# Design review: an antibody Fv against a Roadblock/LAMTOR2 domain-containing protein

The starting design is an antibody Fv that sits across a loop and an adjoining helix of a Roadblock/LAMTOR2 domain-containing protein. Every binding outcome here comes from a predicted interface, and the structures too are computed rather than measured.

Target: MAQVTSIANEEIETLLSRLQTKQTVQSVLVLERQTGSIIRSSGSIASRSNEDLVTEYAGMVWNFLKSAEDLVNGMNEDDALKLLRVRTKMHELCIVPDPKFLLIVIHDTPQA

Starting design: VH: QITLKESGPTLVKPTQTLTLTCTFSGFSSSYLFVKLSWIRQPPGKALEWLASIGYKNRQGYNPSLKSRLTVTKDTSKNQVVLTMTNMDPVDTATYYCARDLEDAFDYWGQGTLVTVSS VL: DIQMTQSPSSLSTSVGDRVTITCRASQDISKYLAWYQQKPGKAPKLLIQDATKLQSGVASRFSGSGSGTDFTFTISSLQPEDVATYFCQQSDLWPLTFGQGTKLEIK

A model of the two together, with the target as the first chain:
């Protein structure tokens, strides 16, 4: 398992606290940038009984992100992926890469 | 459109093995966060979760009953099968099949009463 | 195993009254609690998931609150069709466990 530094923990806790105040946010995953290991999870999918499913989901997102990064870098190797947004029938994923973390926010699909 | 229906014997004798089948429609059992679960309710008593089966046949069992339970899934038939060995009169209950979404049960079958007596 | 304790075990009130049912978990389950309604001879119906999230098609007079170990289910104005038994269920840790139920009647 990847080790999380004390600075990373404080940064993550602050981010999670702000996101949890938003009613449209269903779940948040924070992955370690280099390994894809889950550092934190919160929200509807973060129950202890769902750990296996959340791990599978994080792996799916991780693999998808790598493909998206390959596309961006393949078009211009000086470019970098900054935001990946996936809107589905049931929710929207907002995936934000960072040098230290990968932030995945699952929130309500915007309604008319 | 989502339906679940339990089928199997309604009367078994002590020590016999119970086999129940849940036939469902209107959703896929191959989706990551969807499981099929078996829950029972003895007459006048609380509900008791027995087993779940989901994505890639990942199984969960109530540990107090795990040695007696087996749950399997046939995705091509939209069926889940519960097998419970060594039945006893205390196992008399209504047995439900339910769709399990994040460990809450949003759709239920009508249930089948299974009576265990000699 | 996480034990779920409901109170009261039964309750009799009038149409239009506010109804409150409580559920206590034997350990912290965060917000992972569901509420069900069950009428005689019928399967349970999921009303609320994750302590506060009302299911689609469920009347707005039903609500839930709480986190950790103490949870509350409320009917803001009791209707005749709400006569049933109500259960809580923790969805945090296997084995999934249910409260014993609260039988709700109208005077």
């Amino acid at each position: 398992m990847a080790q999380v530094t004390s600075i990373a923990n404080e940064e993550i806790e602050t981010l999670l606290s702000r996101l949890q105040t938003k009613q449209t946010v269903q779940s948040v995953l924070v992955l370690e940038r280099q390994t894809g290991s889950i550092i934190r999870s919160s929200g509807s999918i973060a129950s202890r009984s769902n750990e296996d499913l959340v791990t599978e989901y994080a792996g799916m997102v991780w693999n998808f992100l790598k493909s998206a990064e390959d596309l961006v870098n393949g078009m211009n190797e000086d470019d970098a992926l900054k935001l990946l947004r996936v809107r589905t029938k049931m929710h929207e994923l907002c995936i934000v890469p960072d040098p230290k973390f990968l932030l995945i926010v699952i929130h309500d699909t915007p309604q008319a | 459109q989502i339906t679940l229906k339990e089928s199997g014997p309604t009367l078994v004798k002590p020590t016999q093995t119970l086999t129940l089948t849940c036939t469902f429609s209107g959703f896929s059992s191959s989706y990551l966060f969807v499981k099929l679960s078996w829950i029972r309710q003895p007459p006048g008593k609380a509900l008791e979760w027995l087993a779940s089966i989901g994505y890639k046949n990942r199984q969960g069992y109530n540990p107090s009953l795990k040695s007696r339970l087996t749950v399997t899934k046939d995705t091509s038939k939209n069926q889940v099968v519960l097998t419970m060995t060594n039945m006893d009169p205390v196992d008399t209950a209504t047995y439900y099949c339910a769709r399990d979404l994040e460990d809450a049960f949003d759709y239920w079958g009508q249930g089948t009463l299974v009576t265990v007596s000699s | 195993d996480i034990q779920m304790t409901q109170s009261p075990s039964s309750l009799s009130t009038s149409v239009g009254d506010r109804v409150t049912i409580t559920c206590r978990a034997s350990q912290d389950i965060s917000k992972y609690l569901a509420w069900y309604q069950q009428k005689p001879g019928k399967a349970p119906k999921l009303l609320i998931q994750d302590a506060t999230k009302l299911q689609s098609g469920v009347a707005s007079r039903f609500s839930g609150s709480g986190s950790g170990t103490d949870f509350t289910f409320t009917i803001s104005s009791l209707q005749p069709e709400d006569v049933a038994t109500y259960f809580c269920q923790q969805s945090d840790l296997w084995p999934l466990t249910f409260g014993q139920g609260t039988k709700l009647e109208i005077k």

Numbering is sequential along each chain. The light chain follows the target loop from Gly43 to Ser49, while the heavy chain covers the target's helical face at Leu53, Glu56, Tyr57 and Met60. Each variant is built on and compared with the parent sequence, the best design so far.

## Variant 1

The light chain takes asparagine in place of Gln27 and glutamate in place of Asp92. Both original residues hydrogen-bond to target Arg48; Asp92 also forms a salt bridge with it and pairs with the target backbone at Arg48 and Ser49.

In prediction, the pair seems to hurt binding badly. No reliable pose emerges, but the chemistry is conserved, which suggests that side-chain length matters here.

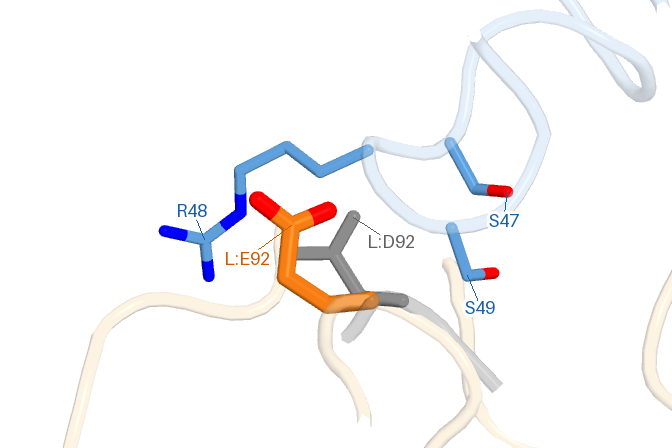
Glutamate (orange) in place of light-chain Asp92 (gray) is laid onto the parent pose beside target Ser47, Arg48 and Ser49 (blue). Each close-up shows one of several predicted models, with close polar atoms joined by dashes; the text counts only contacts that most of the models share.

## Variant 2

Asparagine goes in place of heavy-chain Leu32, which lies against the target helix, and tryptophan in place of light-chain Tyr32, which hydrogen-bonds to the target backbone at Gly43 and Ser47.

The predicted classification is strongly affinity-reducing. The pose is uncertain; either polarity on a largely hydrophobic face or a bulkier ring against the loop could be responsible.

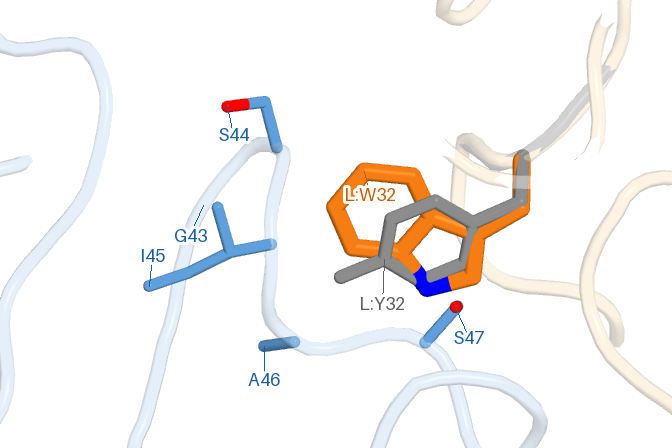
Tryptophan in place of light-chain Tyr32 is laid onto the parent pose beside target Gly43 through Ser47.

## Variant 3

The heavy chain takes arginine in place of Lys56, which forms a salt bridge with target Glu56, and threonine in place of Glu102, which grazes target Ser44, Ile45 and Asn50.

With both present, the target is predicted to be engaged far worse than by the parent sequence. There is no dependable pose to explain why.

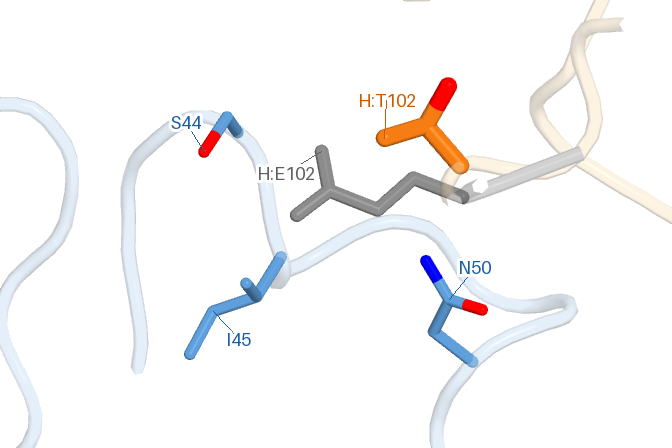
Threonine in place of heavy-chain Glu102 is laid onto the parent pose beside target Ser44, Ile45 and Asn50.

## Variant 4

Valine goes in place of heavy-chain Leu32, on the target helix, and histidine in place of light-chain Tyr32, on the target loop.

Introduced together, they have little effect on predicted binding, and the parent sequence stays. Valine reaches only target Leu53. Histidine lies along the loop without tyrosine's hydrogen bonds, and a new bond from light-chain Lys53 to the target Val25 backbone may compensate.

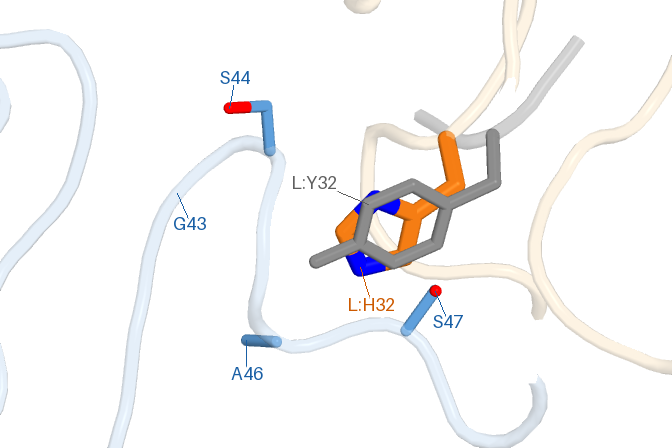
Histidine in place of light-chain Tyr32 is shown with target Gly43, Ser44, Ala46 and Ser47.

## Variant 5

The heavy chain takes isoleucine in place of Leu32, which touches target Leu53, Glu56, Tyr57 and Met60, and asparagine in place of Asp103, which hydrogen-bonds to target Ser49.

The pair seems to help modelled binding and is carried forward. Isoleucine keeps target Leu53 and Tyr57, while asparagine bonds to target Ser47, Asn50 and the Ser44 backbone. Heavy-chain Tyr31 also reaches target His91. An amide both donates and accepts hydrogen bonds, which may suit this polar loop, though neither substitution is tested alone.

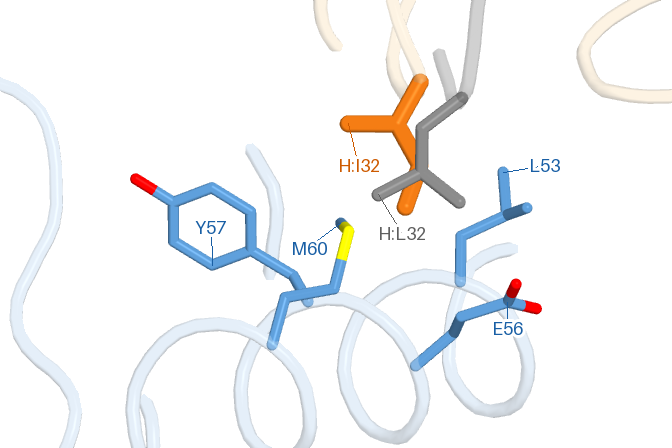
Isoleucine in place of heavy-chain Leu32 is shown with target Leu53, Glu56, Tyr57 and Met60.

## Variant 6

Leucine goes in place of heavy-chain Phe33, which nestles among target Ile45, Leu53, Val54 and Tyr57, and tyrosine in place of light-chain Ser91, which skims target Ser47 and Ser49.

This mutant is computed to be strongly affinity-reducing, with no settled pose. Leucine may underfill the hydrophobic patch, or tyrosine may crowd the loop.

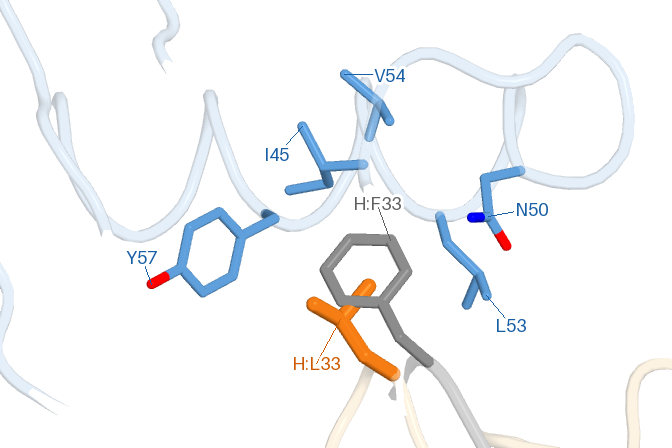
Leucine in place of heavy-chain Phe33 is shown with target Ile45, Asn50, Leu53, Val54 and Tyr57.

## Variant 7

The light chain takes methionine in place of Gln27 and glycine in place of Asp92, both partners of target Arg48.

With these substitutions, predicted engagement falls far below that of the parent sequence. The pose is unresolved, but neither replacement offers the arginine a side-chain oxygen, a plausible cost.

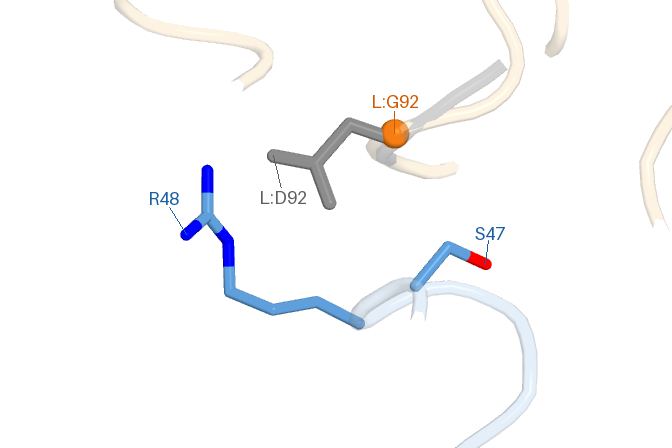
Glycine in place of light-chain Asp92 is shown with target Ser47 and Arg48.

## Variant 8

The light chain takes glycine in place of Asp28, whose backbone bonds to target Arg48, and glutamine in place of Asp50, which touches and hydrogen-bonds to target Ser44.

Introduced into this binder, they improve predicted binding and join the parent sequence. Glycine preserves the backbone bond. Glutamine stays against target Ser44, which now hydrogen-bonds to heavy-chain Glu102, while light-chain Gln27 loses its bond to target Arg48. These mixed changes give no clear explanation.

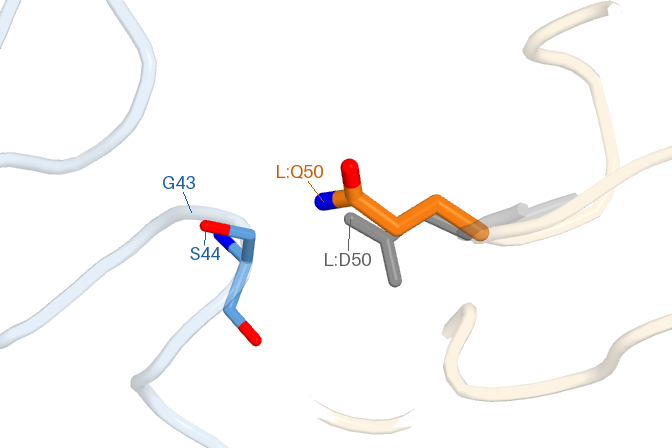
Glutamine in place of light-chain Asp50 is shown with target Gly43 and Ser44.

## Variant 9

The heavy chain takes valine in place of Phe33, on the target's hydrophobic patch, and isoleucine in place of Arg58, which touches target Leu53 and pairs with target Glu56.

The combination seems to hurt predicted binding severely. No trustworthy pose results; losing the ring, the salt bridge or both is the likely cause.

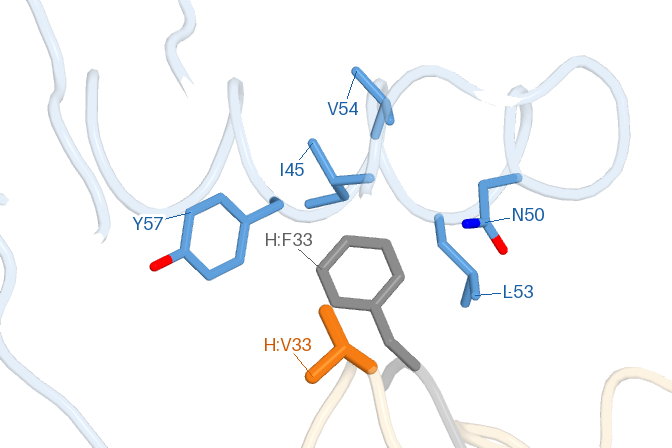
Valine in place of heavy-chain Phe33 is shown with target Ile45, Asn50, Leu53, Val54 and Tyr57.

## Variant 10

Valine goes in place of heavy-chain Ile32, which rests on target Leu53 and Tyr57, and serine in place of light-chain Asp92, which holds target Arg48.

The prediction classes this mutant as sharply affinity-reducing and leaves its pose uncertain. Since the same valine is tolerated in variant 4, suspicion falls on losing the aspartate.

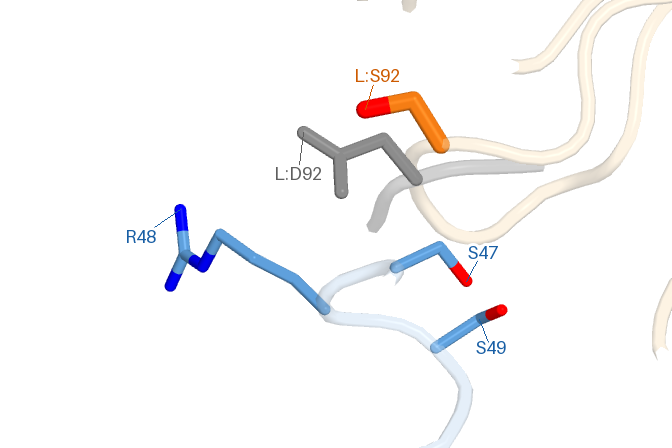
Serine in place of light-chain Asp92 is shown with target Ser47, Arg48 and Ser49.

## Variant 11

Glutamine goes in place of heavy-chain Asp100, which has no consistent target contact, and isoleucine in place of light-chain Lys31, which only brushes target Gly43.

With both present, the target is predicted to be engaged better, and this becomes the parent sequence. Neither new residue makes a lasting contact. The heavy-chain Glu102 backbone gains a bond to target Asn50, while heavy-chain Asn103 loses those to target Ser47 and Ser49. The benefit is presumably indirect.

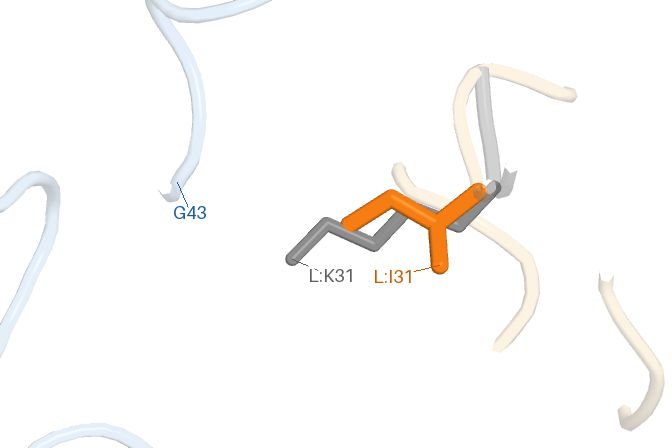
Isoleucine in place of light-chain Lys31 is shown with target Gly43.

## Variant 12

Tyrosine goes in place of heavy-chain Lys56, a salt-bridge partner of target Glu56, and isoleucine in place of light-chain Gly28, whose backbone bonds to target Arg48.

Together they greatly impair modelled binding. Isoleucine retains the backbone bond, but tyrosine scarcely reaches target Glu56, making the lost charge pair the likelier cause.

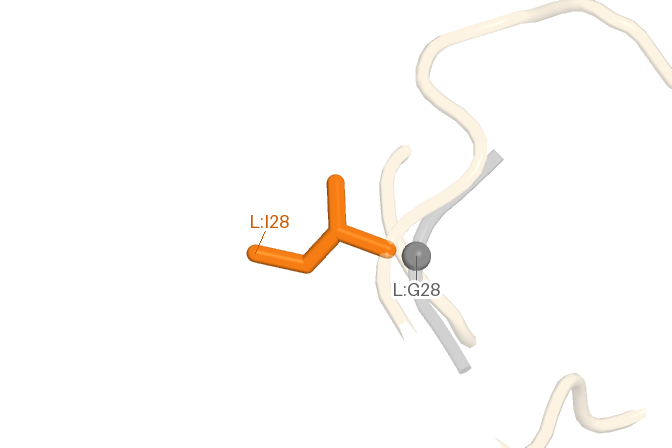
Isoleucine in place of light-chain Gly28 is shown with no target residue near enough to draw.

## Variant 13

Asparagine goes in place of heavy-chain Lys35, which grazes target Asn50 and Leu53, and glutamate in place of light-chain Tyr32, now bonded to the target backbone at Gly43 and Ala46.

The pair seems to hurt computed binding considerably. Asparagine has no stable contact, glutamate touches only target Ser47, and heavy-chain Arg58 swaps target Glu56 for Asp52. A carboxylate cannot donate hydrogen bonds or cover the loop as a ring does, which may explain the loss.

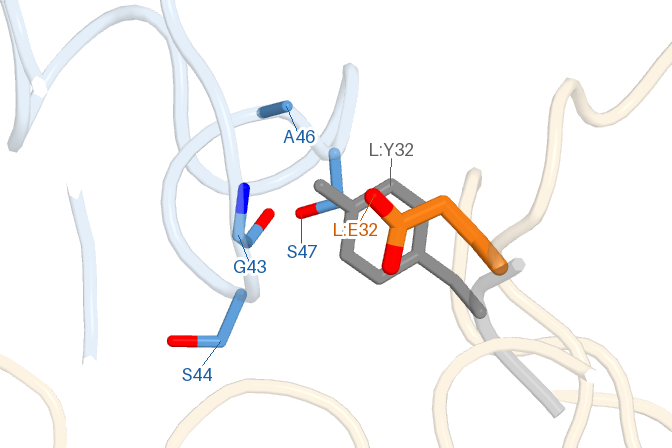
Glutamate in place of light-chain Tyr32 is shown with target Gly43, Ser44, Ala46 and Ser47.

## Variant 14

Valine goes in place of heavy-chain Phe33, on the hydrophobic patch, and glutamine in place of light-chain Gly28, a backbone partner of target Arg48.

The predicted classification is strongly affinity-reducing. Glutamine keeps the backbone bond, whereas valine touches target Leu53 but loses Ile45, Val54 and Tyr57. It is probably too small to span the patch.

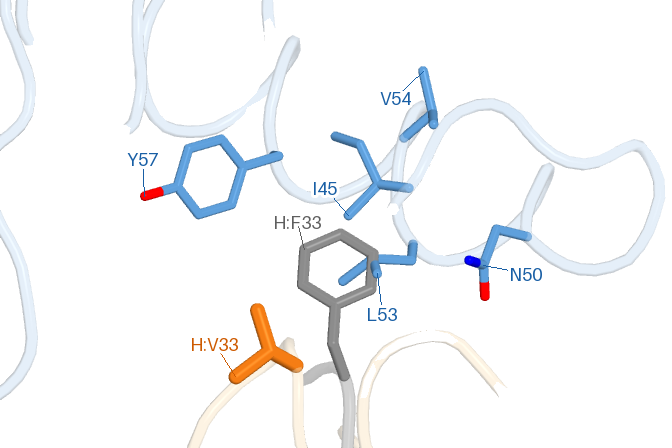
Valine in place of heavy-chain Phe33 is shown with target Ile45, Asn50, Leu53, Val54 and Tyr57.

## Variant 15

Methionine goes in place of heavy-chain Ile32, against target Leu53 and Tyr57, and glutamate in place of light-chain Gly28, whose backbone bonds to target Arg48.

With these substitutions, predicted engagement about matches that of the parent sequence, which is retained. The backbone bond persists, and methionine additionally reaches target Glu56 and Met60, suggesting that wider coverage here adds little.

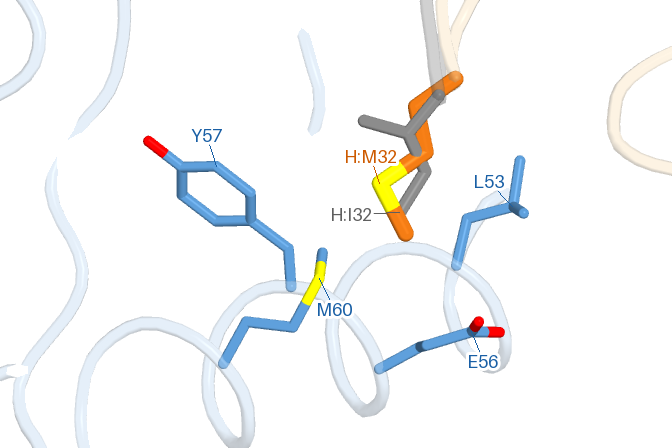
Methionine in place of heavy-chain Ile32 is shown with target Leu53, Glu56, Tyr57 and Met60.

## The resulting design and what the target wants

Variant 11 is the best overall, with predicted binding far better than the start. It carries heavy-chain Ile32, Gln100 and Asn103 with light-chain Gly28, Ile31 and Gln50.

Final design: VH: QITLKESGPTLVKPTQTLTLTCTFSGFSSSYIFVKLSWIRQPPGKALEWLASIGYKNRQGYNPSLKSRLTVTKDTSKNQVVLTMTNMDPVDTATYYCARQLENAFDYWGQGTLVTVSS VL: DIQMTQSPSSLSTSVGDRVTITCRASQGISIYLAWYQQKPGKAPKLLIQQATKLQSGVASRFSGSGSGTDFTFTISSLQPEDVATYFCQQSDLWPLTFGQGTKLEIK

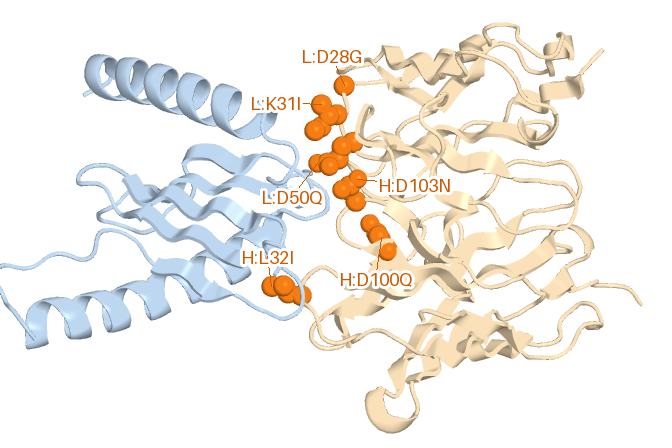
The final complex shows the target in pale blue and the binder in pale orange, with side chains that differ from the start as orange spheres.

Because substitutions come in pairs, preferences at single positions are inferred. On the heavy chain, the predictions favor the aromatic ring of Phe33 against target Ile45, Leu53, Val54 and Tyr57, with a hydrophobic neighbor at position 32 whose size can vary. They also favor positive heavy-chain Lys56 and Arg58 facing target Glu56, and polar heavy-chain Glu102 and Asn103 near target Ser44.

On the light chain, they favor the short acidic Asp92 at target Arg48, and tyrosine, or perhaps histidine, at position 32 along the target loop. Light-chain position 28 makes its contact through the backbone with every side chain tried. The predictions argue against shrinking heavy-chain Phe33, replacing light-chain Asp92, putting tryptophan or glutamate at light-chain position 32, or disturbing the salt bridges to target Glu56.